Designing a minibinder against a bacterial PilZ domain-containing protein

The target is a bacterial PilZ domain-containing protein.

Target sequence: MKTGDTGVEKRKYVRLDRSVMISYKKAGSSEGYDMTNTKDISKGGTFFFSNVSYPVGTELELLVNFPFRIGKERAKIICKVVNVIKKDKFYGIGVEFIKMDKTVLSELHLFIDNLKKKLGLE

Starting binder sequence: MNYIELLMERYRSGELSLKAVKRFVMTQVLYAEMAGEEFDVEEVAKVYLKNAPPDERDKIAEAFAEGLLEMKEGGGMNKEELAAFLKAVYENSQ

Co-folded model of the target and the binder:
């Protein structure tokens, strides 16, 4: 189990280094989306790089291409920015999932659990 | 490949603007740099232009070139020169 193993991180969920395609924008905005790949994913959040800055506390709308939903509509998830790391002209954006469809949430949890089994992490 | 096809579908639908296309190019360059890999400008450009709406290839070439220039991958060309060069690369590959 990786949670709290070094005493430096207080995450509820293990993060897996899995790239997932997302479209994202500030929640409620009439602006168009941006698109990127995430750097990691967990049951409760994700991390990606953006050319646009979003302060901590900002709510984002994500449209997510989960690998367990191929052929289905993208999952729409409301997230909150909880961490920002500046890297040259980019920002590393860490988000916490706030609101998503319960079926999608269940599928995500199962996907993460199965991936952990395949990687020998449980 | 799959990602660029999706990018173009979302551009066609109006979900993404040309600015978002430019930013995605910049992100691809960033990720190549982080992975210690070369960004193969000509091969990637061919995939973008192959998947672009045919009547908008000029606009996509310009957005791609602009993204490259923001990341200092332009090889000394300005935007118009770079876009024209990359379009020629695509056309010669057909």
């Amino acid at each position: 189990m990786k949670t709290g193993d070094t005493g430096v991180e207080k995450r509820k969920y293990v993060r897996l280094d899995r790239s997932v395609m997302i479209s994202y924008k500030k929640a409620g905005s009439s602006e168009g989306y941006d698109m990127t790949n995430t750097k990691d994913i967990s049951k409760g959040g994700t991390f990606f790089f953006s050319n646009v800055s979003y302060p901590v506390g900002t709510e984002l709308e994500l449209l997510v291409n989960f690998p367990f939903r191929i052929g289905k509509e993208r999952a729409k998830i409301i997230c909150k920015v909880v961490n920002v790391i500046k890297k040259d002209k980019f920002y590393g954006i860490g988000v916490e999932f706030i609101k998503m469809d319960k079926t999608v949430l269940s599928e995500l949890h199962l996907f993460i659990d199965n991936l952990k089994k395949k990687l020998g992490l449980e | 490949m799959n990602y660029i096809e999706l990018l173009m579908e979302r551009y066609r639908s109006g979900e993404l603007s040309l600015k978002a296309v430019k930013r995605f190019v910049m992100t691809q360059v960033l990720y190549a740099e982080m992975a210690g890999e070369e960004f193969d400008v000509e091969e990637v450009a061919k995939v973008y232009l192959k998947n672009a709406p045919p009547d908008e290839r000029d606009k996509i070439a310009e957005a791609f070139a602009e993204g490259l220039l923001e990341m200092k991958e332009g090889g000394g060309m300005n935007k118009e020169e770079l876009a024209a060069f990359l379009k020629a690369v695509y056309e010669n590959s057909q």

Every structure and outcome here is a computed prediction, with no binding measurement behind it.

1. The starting binder is the first reference, and this variant adds A20V and M34F to its helix 2. Binder A20 rests against target D34, while binder M34 lies on target F49 and K87. The variant scores far below the reference. V20 also reaches target M35 and F34 adds target K39, but binder E15 loses its hydrogen bonds to target S23 and Y33. The extra bulk may push the binder's loop off the target, though either mutation could be responsible.

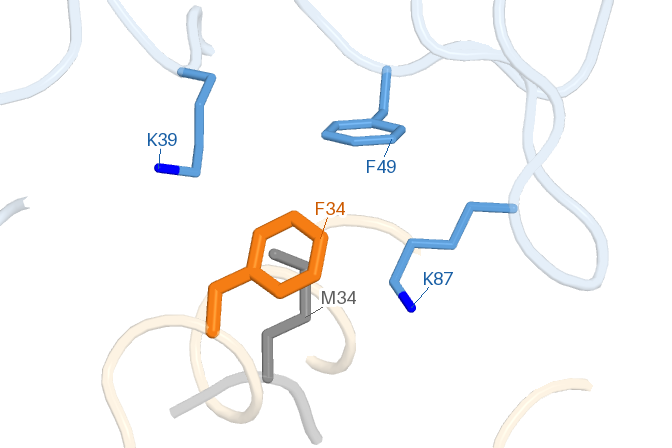
Binder M34F beside target K39, F49 and K87, with the old side chain in gray, the new one in orange and target residues in blue. These views use one predicted model apiece and draw its polar contacts as dashes; the text goes by what most predictions agree on, which may be fewer bonds.

2. K59E in helix 4 and E91L in helix 5 change binder residues that have no steady contact with the target. The score is about level with the reference, which stays in place. Neither new side chain engages the target, and the only gain is binder L6 against target M35. These positions probably sit too far from the interface to matter much.

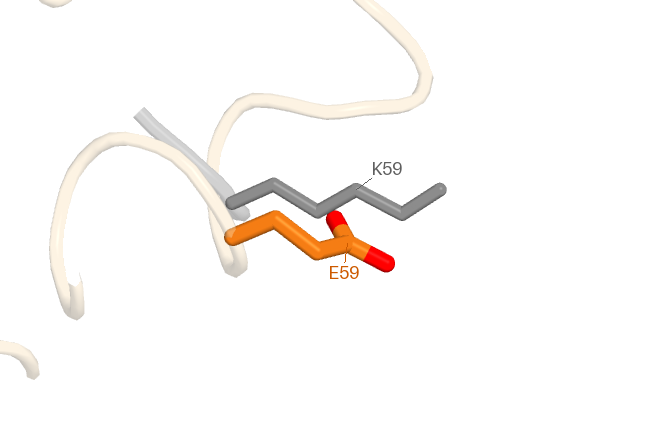
Binder K59E, with no target residue near enough to be drawn.

3. E70A and M71F sit together in helix 4, where binder E70 makes a backbone hydrogen bond to target K89 and binder M71 leans on target F90. This pair scores far below the reference. Both interactions survive, so the contacts don't explain the drop. Losing a negative charge near a lysine, or replacing flexible methionine with a rigid ring, might contribute.

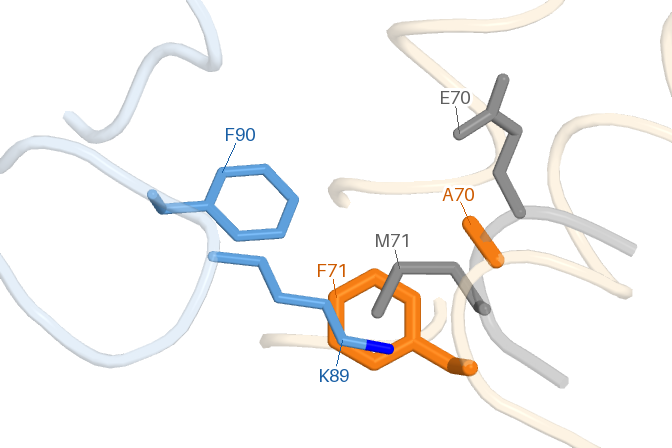
Binder E70A and M71F with target K89 and F90.

4. In helix 1, Y3H and L7K replace binder side chains that touch target M21 and M35, respectively. The result is a score far below the reference, and no reliable binding mode emerges. Methionines offer a greasy surface, so a charged lysine against target M35 is a plausible problem, although the histidine's share is unknown.

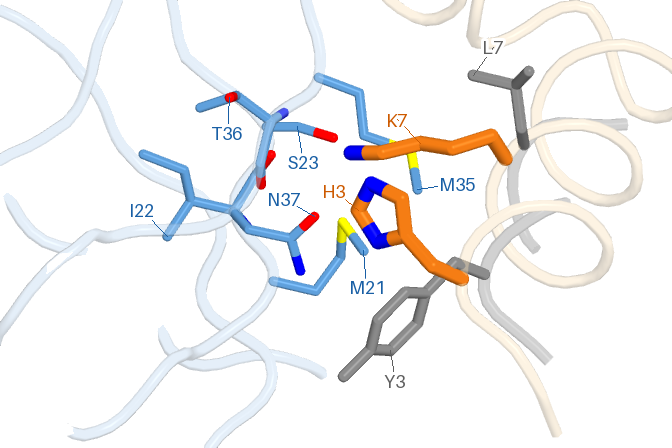
Binder Y3H and L7K overlaid on the reference pose, near target M21, S23, M35 and N37.

5. F24Y and L30S both alter helix 2. Binder F24 covers target M21, M35 and T36, and binder L30 sits against target F49 and F90. The variant scores below the reference. Y24 lets go of target M21 and S30 of target F49, while binder M34 and M71 lose target K87 and F90, respectively. Both mutations put a hydroxyl into nonpolar packing, and serine also leaves less side chain to cover the aromatic rings, which likely loosens the fit.

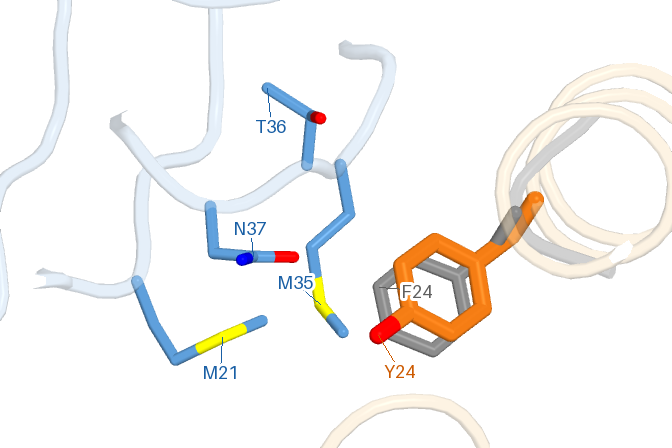
Binder F24Y among target M21, M35, T36 and N37.

6. Y3S shrinks the binder residue on target M21, and L30F puts a ring in place of the leucine on target F49 and F90. This variant scores above the reference and replaces it, so both mutations carry forward. S3 only grazes target M21 and M35, whereas F30 keeps both phenylalanine partners and adds target K87. An aromatic ring should suit those rings and the lysine's hydrocarbon stem. That makes F30 the likelier contributor, but the two mutations are not tested separately.

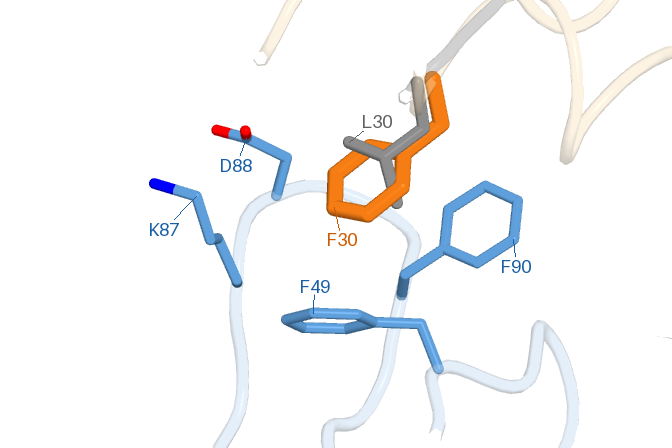
Binder L30F with target F49, K87, D88 and F90.

7. Next come L16Y, in the loop between helices 1 and 2, and M26L in helix 2. Binder L16 lies along target Y33, D34 and M35, and binder M26 touches target N51 and F90. The score falls far below the reference, with no dependable placement of the binder. Tyrosine may be too large for the leucine's spot, and branched leucine may not match methionine's reach.

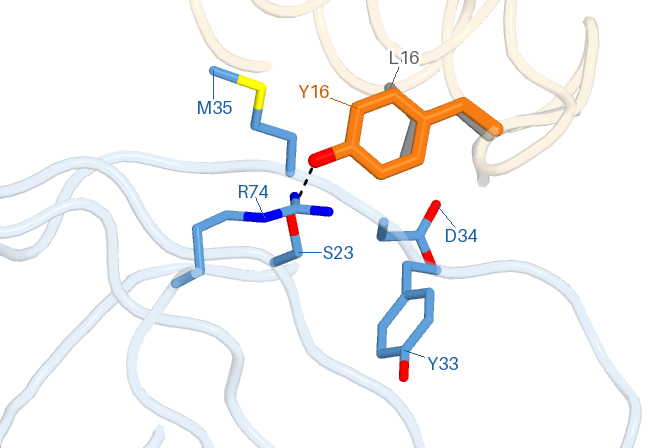
Binder L16Y near target S23, Y33, D34, M35 and R74.

8. R23H and M26W change neighboring turns of helix 2. Binder R23 forms a salt bridge with target D34 and touches target N51 and V52, while binder M26 meets target N51 and F90. Together they score far below the reference. H23 manages a hydrogen bond to target D34, but the salt bridge and the target V52 contact are gone. W26 keeps its partners, yet binder T27 comes off target F90 and binder M34 off target K87. A shorter, mostly neutral histidine probably serves the aspartate less well, and tryptophan may crowd its neighbors.

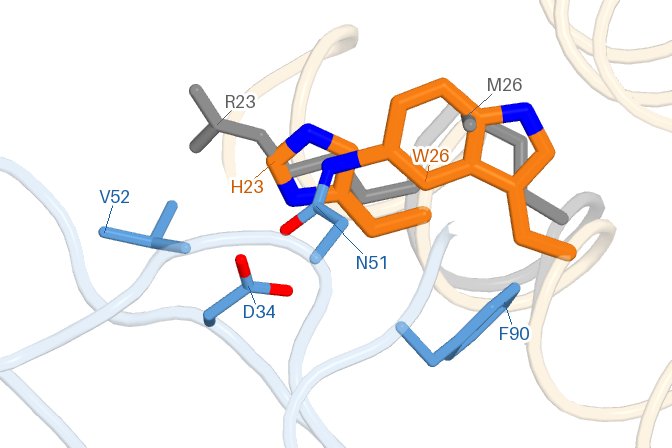
Binder R23H and M26W with target D34, N51, V52 and F90.

9. R10K and E15D both preserve charge. Binder R10 lies close to the similarly charged target R74. Binder E15 forms a salt bridge with that arginine, hydrogen bonds to target S23, and rests on target Y33, pairing with it backbone to backbone. The variant ends up scoring far below the reference. The binder shifts: K10 lands on target M21, D15 holds no steady contact, and binder L16 leaves target Y33 and D34. Charge alone seems insufficient here, perhaps because aspartate is one carbon too short for the network.

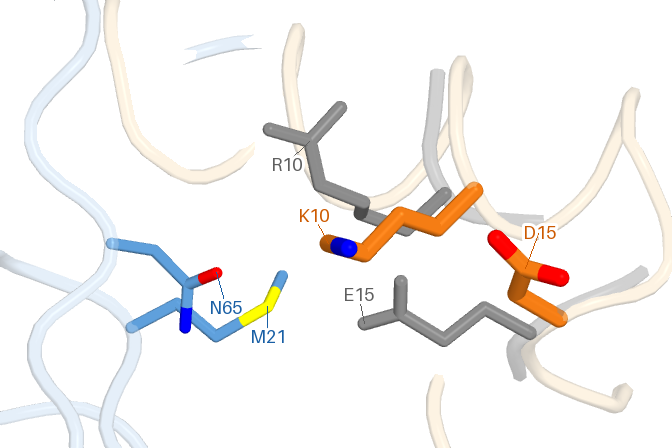
Binder R10K and E15D near target M21 and N65, with the old binder overlaid on the new pose.

10. L6E changes a binder residue that only brushes target M21 and M35. Y31F removes the hydroxyl from a binder residue that hydrogen bonds to the backbone of target N37 and lies on target K39 and F49. These two score far below the reference. The binder docks differently, with E6 on target M21 and F31 against target K39, F47, F48 and F49, without the hydrogen bond. The hydroxyl may help set the binder's position, though the new charge beside a methionine could also move it.

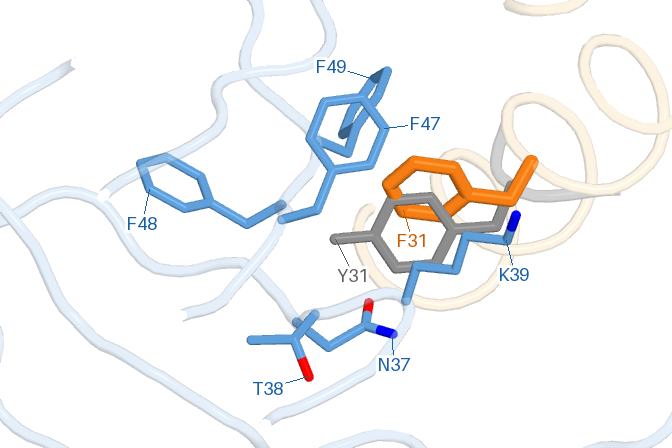
Binder Y31F near target N37, K39, F47, F48 and F49, with the old binder overlaid on the new pose.

11. L7A trims the binder side chain on target M35, and A88E adds a charge in helix 5, where the binder has no steady target contact. The score comes out above the reference, so this becomes the new reference with both mutations kept. A7 still touches target M35, and E88 makes no lasting contact. Farther along, binder Y31 gains a hydrogen bond to the backbone of target F49, and binder M34 reaches target K39. A smaller residue 7 may let the helices settle more snugly, but an indirect effect of E88 is also possible.

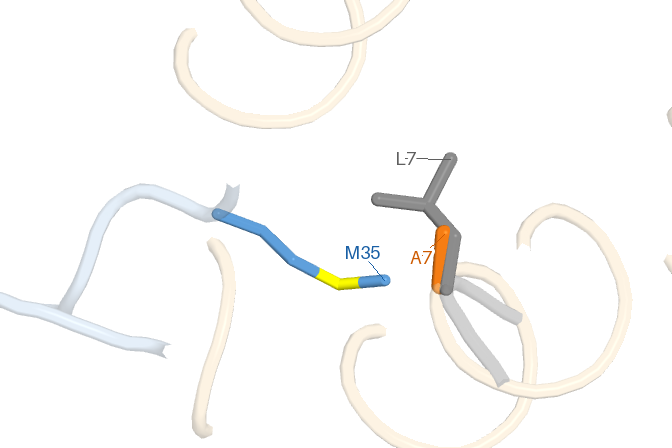
Binder L7A beside target M35.

12. E15K reverses the binder charge paired with target R74. Y31W enlarges the binder ring that lies on target K39 and F49 and bonds to the backbone of target N37 and F49. The variant scores far below the reference and has no convincing docked arrangement. Lysine would be expected to repel the arginine, and tryptophan cannot offer a hydrogen bond from the same place as tyrosine's hydroxyl.

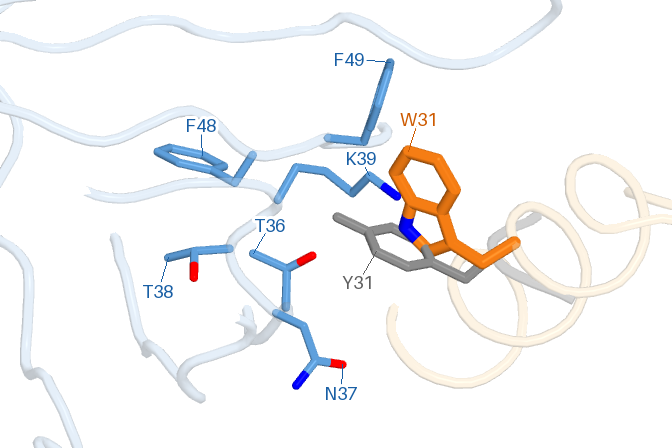
Binder Y31W overlaid on the reference pose, near target T36, N37, K39 and F49.

13. A7F and F24L add a ring at one binder position and remove one at another. Binder A7 touches target M35, and binder F24 spans target M21, M35 and T36. Scoring puts the swap far below the reference, with the binder's position left uncertain. Phenylalanine may be too bulky at position 7, while leucine may leave part of the methionine patch uncovered.

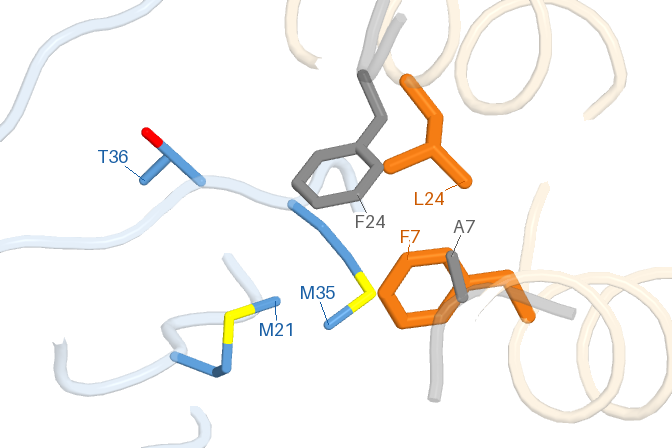
Binder A7F and F24L with target M21, M35 and T36.

14. M26L returns, now with F30M. Binder M26 contacts target N51 and F90, and binder F30 contacts target F49, K87 and F90. This combination scores below the reference. L26 loses target N51 and M30 loses target K87, while binder L16 and T27 come away from target D34 and F90, respectively. The pattern fits a preference for a ring at position 30. Since the binder still docks with M26L here, L16Y looks like the more disruptive half of variant 7.

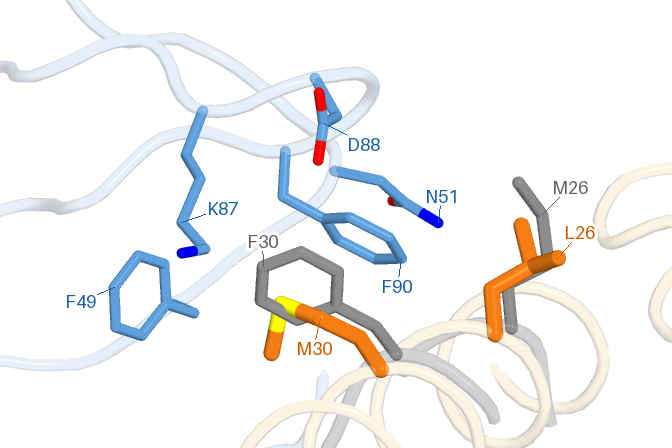
Binder M26L and F30M with target F49, N51, K87 and F90.

15. R10E and L16K change the charge around the binder's first loop. In this reference, binder R10 hydrogen bonds to target S23 and N65 and lies against target M35 and R74, while binder L16 covers target Y33, D34 and M35. The pair scores far below the reference, and no clear binding mode remains. Glutamate might look like a better neighbor for target R74, but it lacks arginine's reach and hydrogen bond donors. Lysine, meanwhile, would bring a charge into the leucine's nonpolar packing.

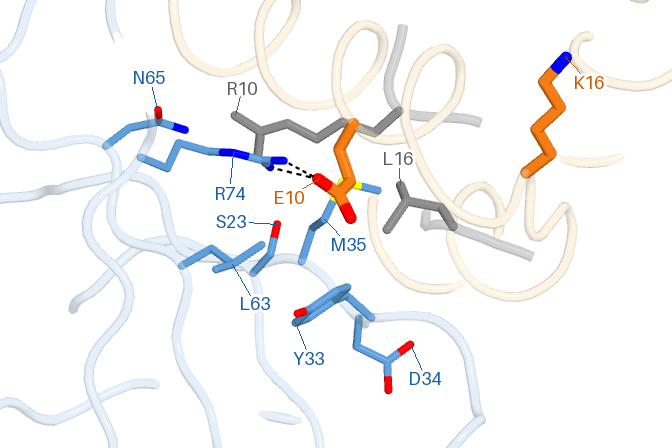
Binder R10E and L16K near target S23, Y33, D34, M35, N65 and R74.

16. A20V is paired this time with Y31I. Binder A20 sits on target D34, and binder Y31 engages target N37, K39 and F49. Far below the reference is where this variant scores, and the prediction cannot place it reliably. Isoleucine supplies neither the ring nor the hydroxyl of tyrosine. Valine also appears in variant 1, which hints at limited room at position 20, though it is never tested alone.

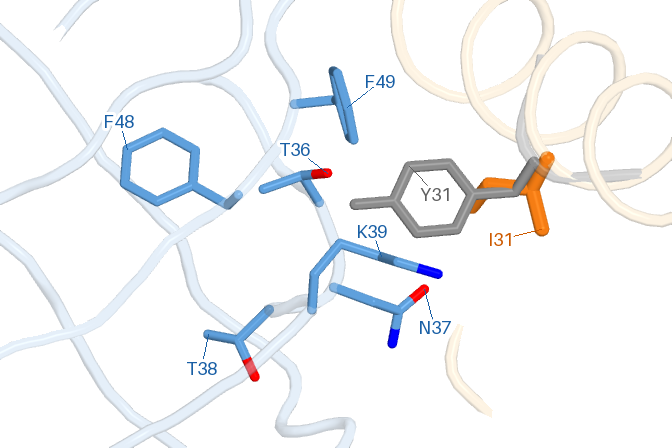
Binder Y31I overlaid on the reference pose, near target T36, N37, K39 and F49.

17. L16A shortens the binder residue on target Y33, D34 and M35, and F24W enlarges the one on target M21, M35 and T36. The variant scores below the reference. Each new side chain keeps only target M35. Binder L6 picks up target M21 and binder Q28 hydrogen bonds to target N37, but binder A20 and M26 lose target D34 and F90, respectively. Alanine seems too short to cover its stretch of strand, and tryptophan may be too wide to sit as phenylalanine does.

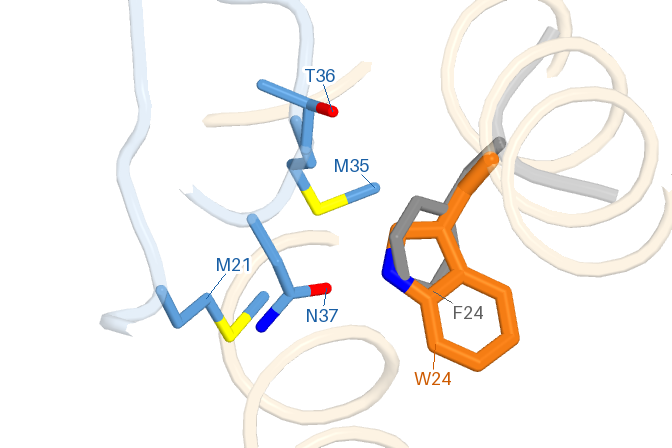
Binder F24W with target M21, M35, T36 and N37.

18. A7S adds a hydroxyl to the binder residue on target M35, and L16F puts a ring on the one against target Y33, D34 and M35. Their score lands far below the reference. F16 keeps the same partners, but S7 hardly reaches target M35. Binder R10 loses its hydrogen bonds to target S23 and N65, and binder A20 leaves target D34. New hydrogen bonds from binder R23 and Q28 to target N51 and N37 apparently don't compensate. The ring may displace its neighbors, and serine is probably a poorer match for methionine than alanine is.

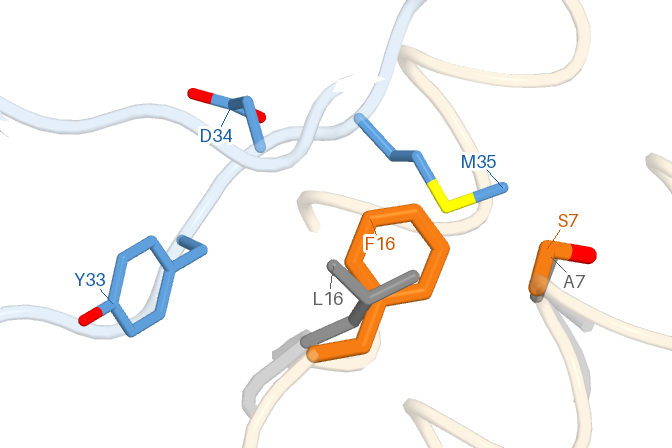
Binder A7S and L16F with target Y33, D34 and M35.

19. E15D shortens the binder side chain that links target S23, Y33 and R74, and F24N changes the binder residue over target M21, M35 and T36. The variant scores far below the reference, without a trustworthy docked structure. As in variant 9, aspartate may fall short of its partners, and small, polar asparagine is unlikely to replace a ring on two methionines.

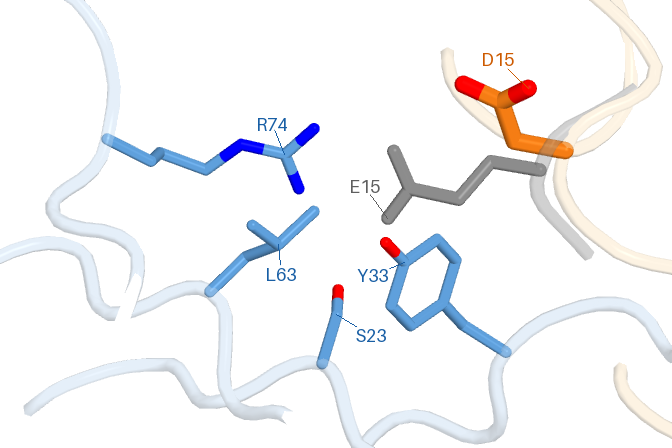
Binder E15D near target S23, Y33, L63 and R74.

The best design overall is variant 11, which carries Y3S, L7A, L30F and A88E. It scores far above the starting binder, and its interface is predicted with confidence.

Final binder sequence: MNSIELAMERYRSGELSLKAVKRFVMTQVFYAEMAGEEFDVEEVAKVYLKNAPPDERDKIAEAFAEGLLEMKEGGGMNKEELAAFLKEVYENSQ

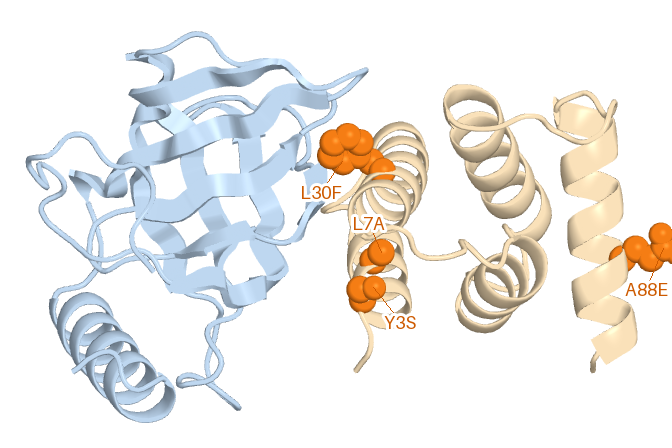
The final complex, with the target in pale blue, the binder in pale orange and the side chains that differ from the start as orange spheres.

The predictions favor a binder that covers two nonpolar patches on this target, though paired mutations make each individual preference an inference. Over target M21 and M35, they favor phenylalanine at binder position 24, leucine at 16 and small residues at 3 and 7, with alanine at 7. Around target F49, K87 and F90, they favor phenylalanine at binder position 30 and flexible methionines at 26, 34 and 71.

Polar contacts appear to hold those patches in register. The predictions favor binder E15 for target S23, Y33 and R74, binder R10 for target S23 and N65, and binder R23 for target D34, with alanine beside it at binder position 20. They also favor tyrosine at binder position 31, which hydrogen bonds to the backbone of target N37 and F49.

What they disfavor is charged or polar side chains at binder positions 7, 16, 24 and 30, extra bulk at 16, 20, 24 or 26, and shorter or oppositely charged replacements at 10 and 15. Even conservative swaps appear in variants that score far below their reference, so length and shape seem to matter as much as chemical class.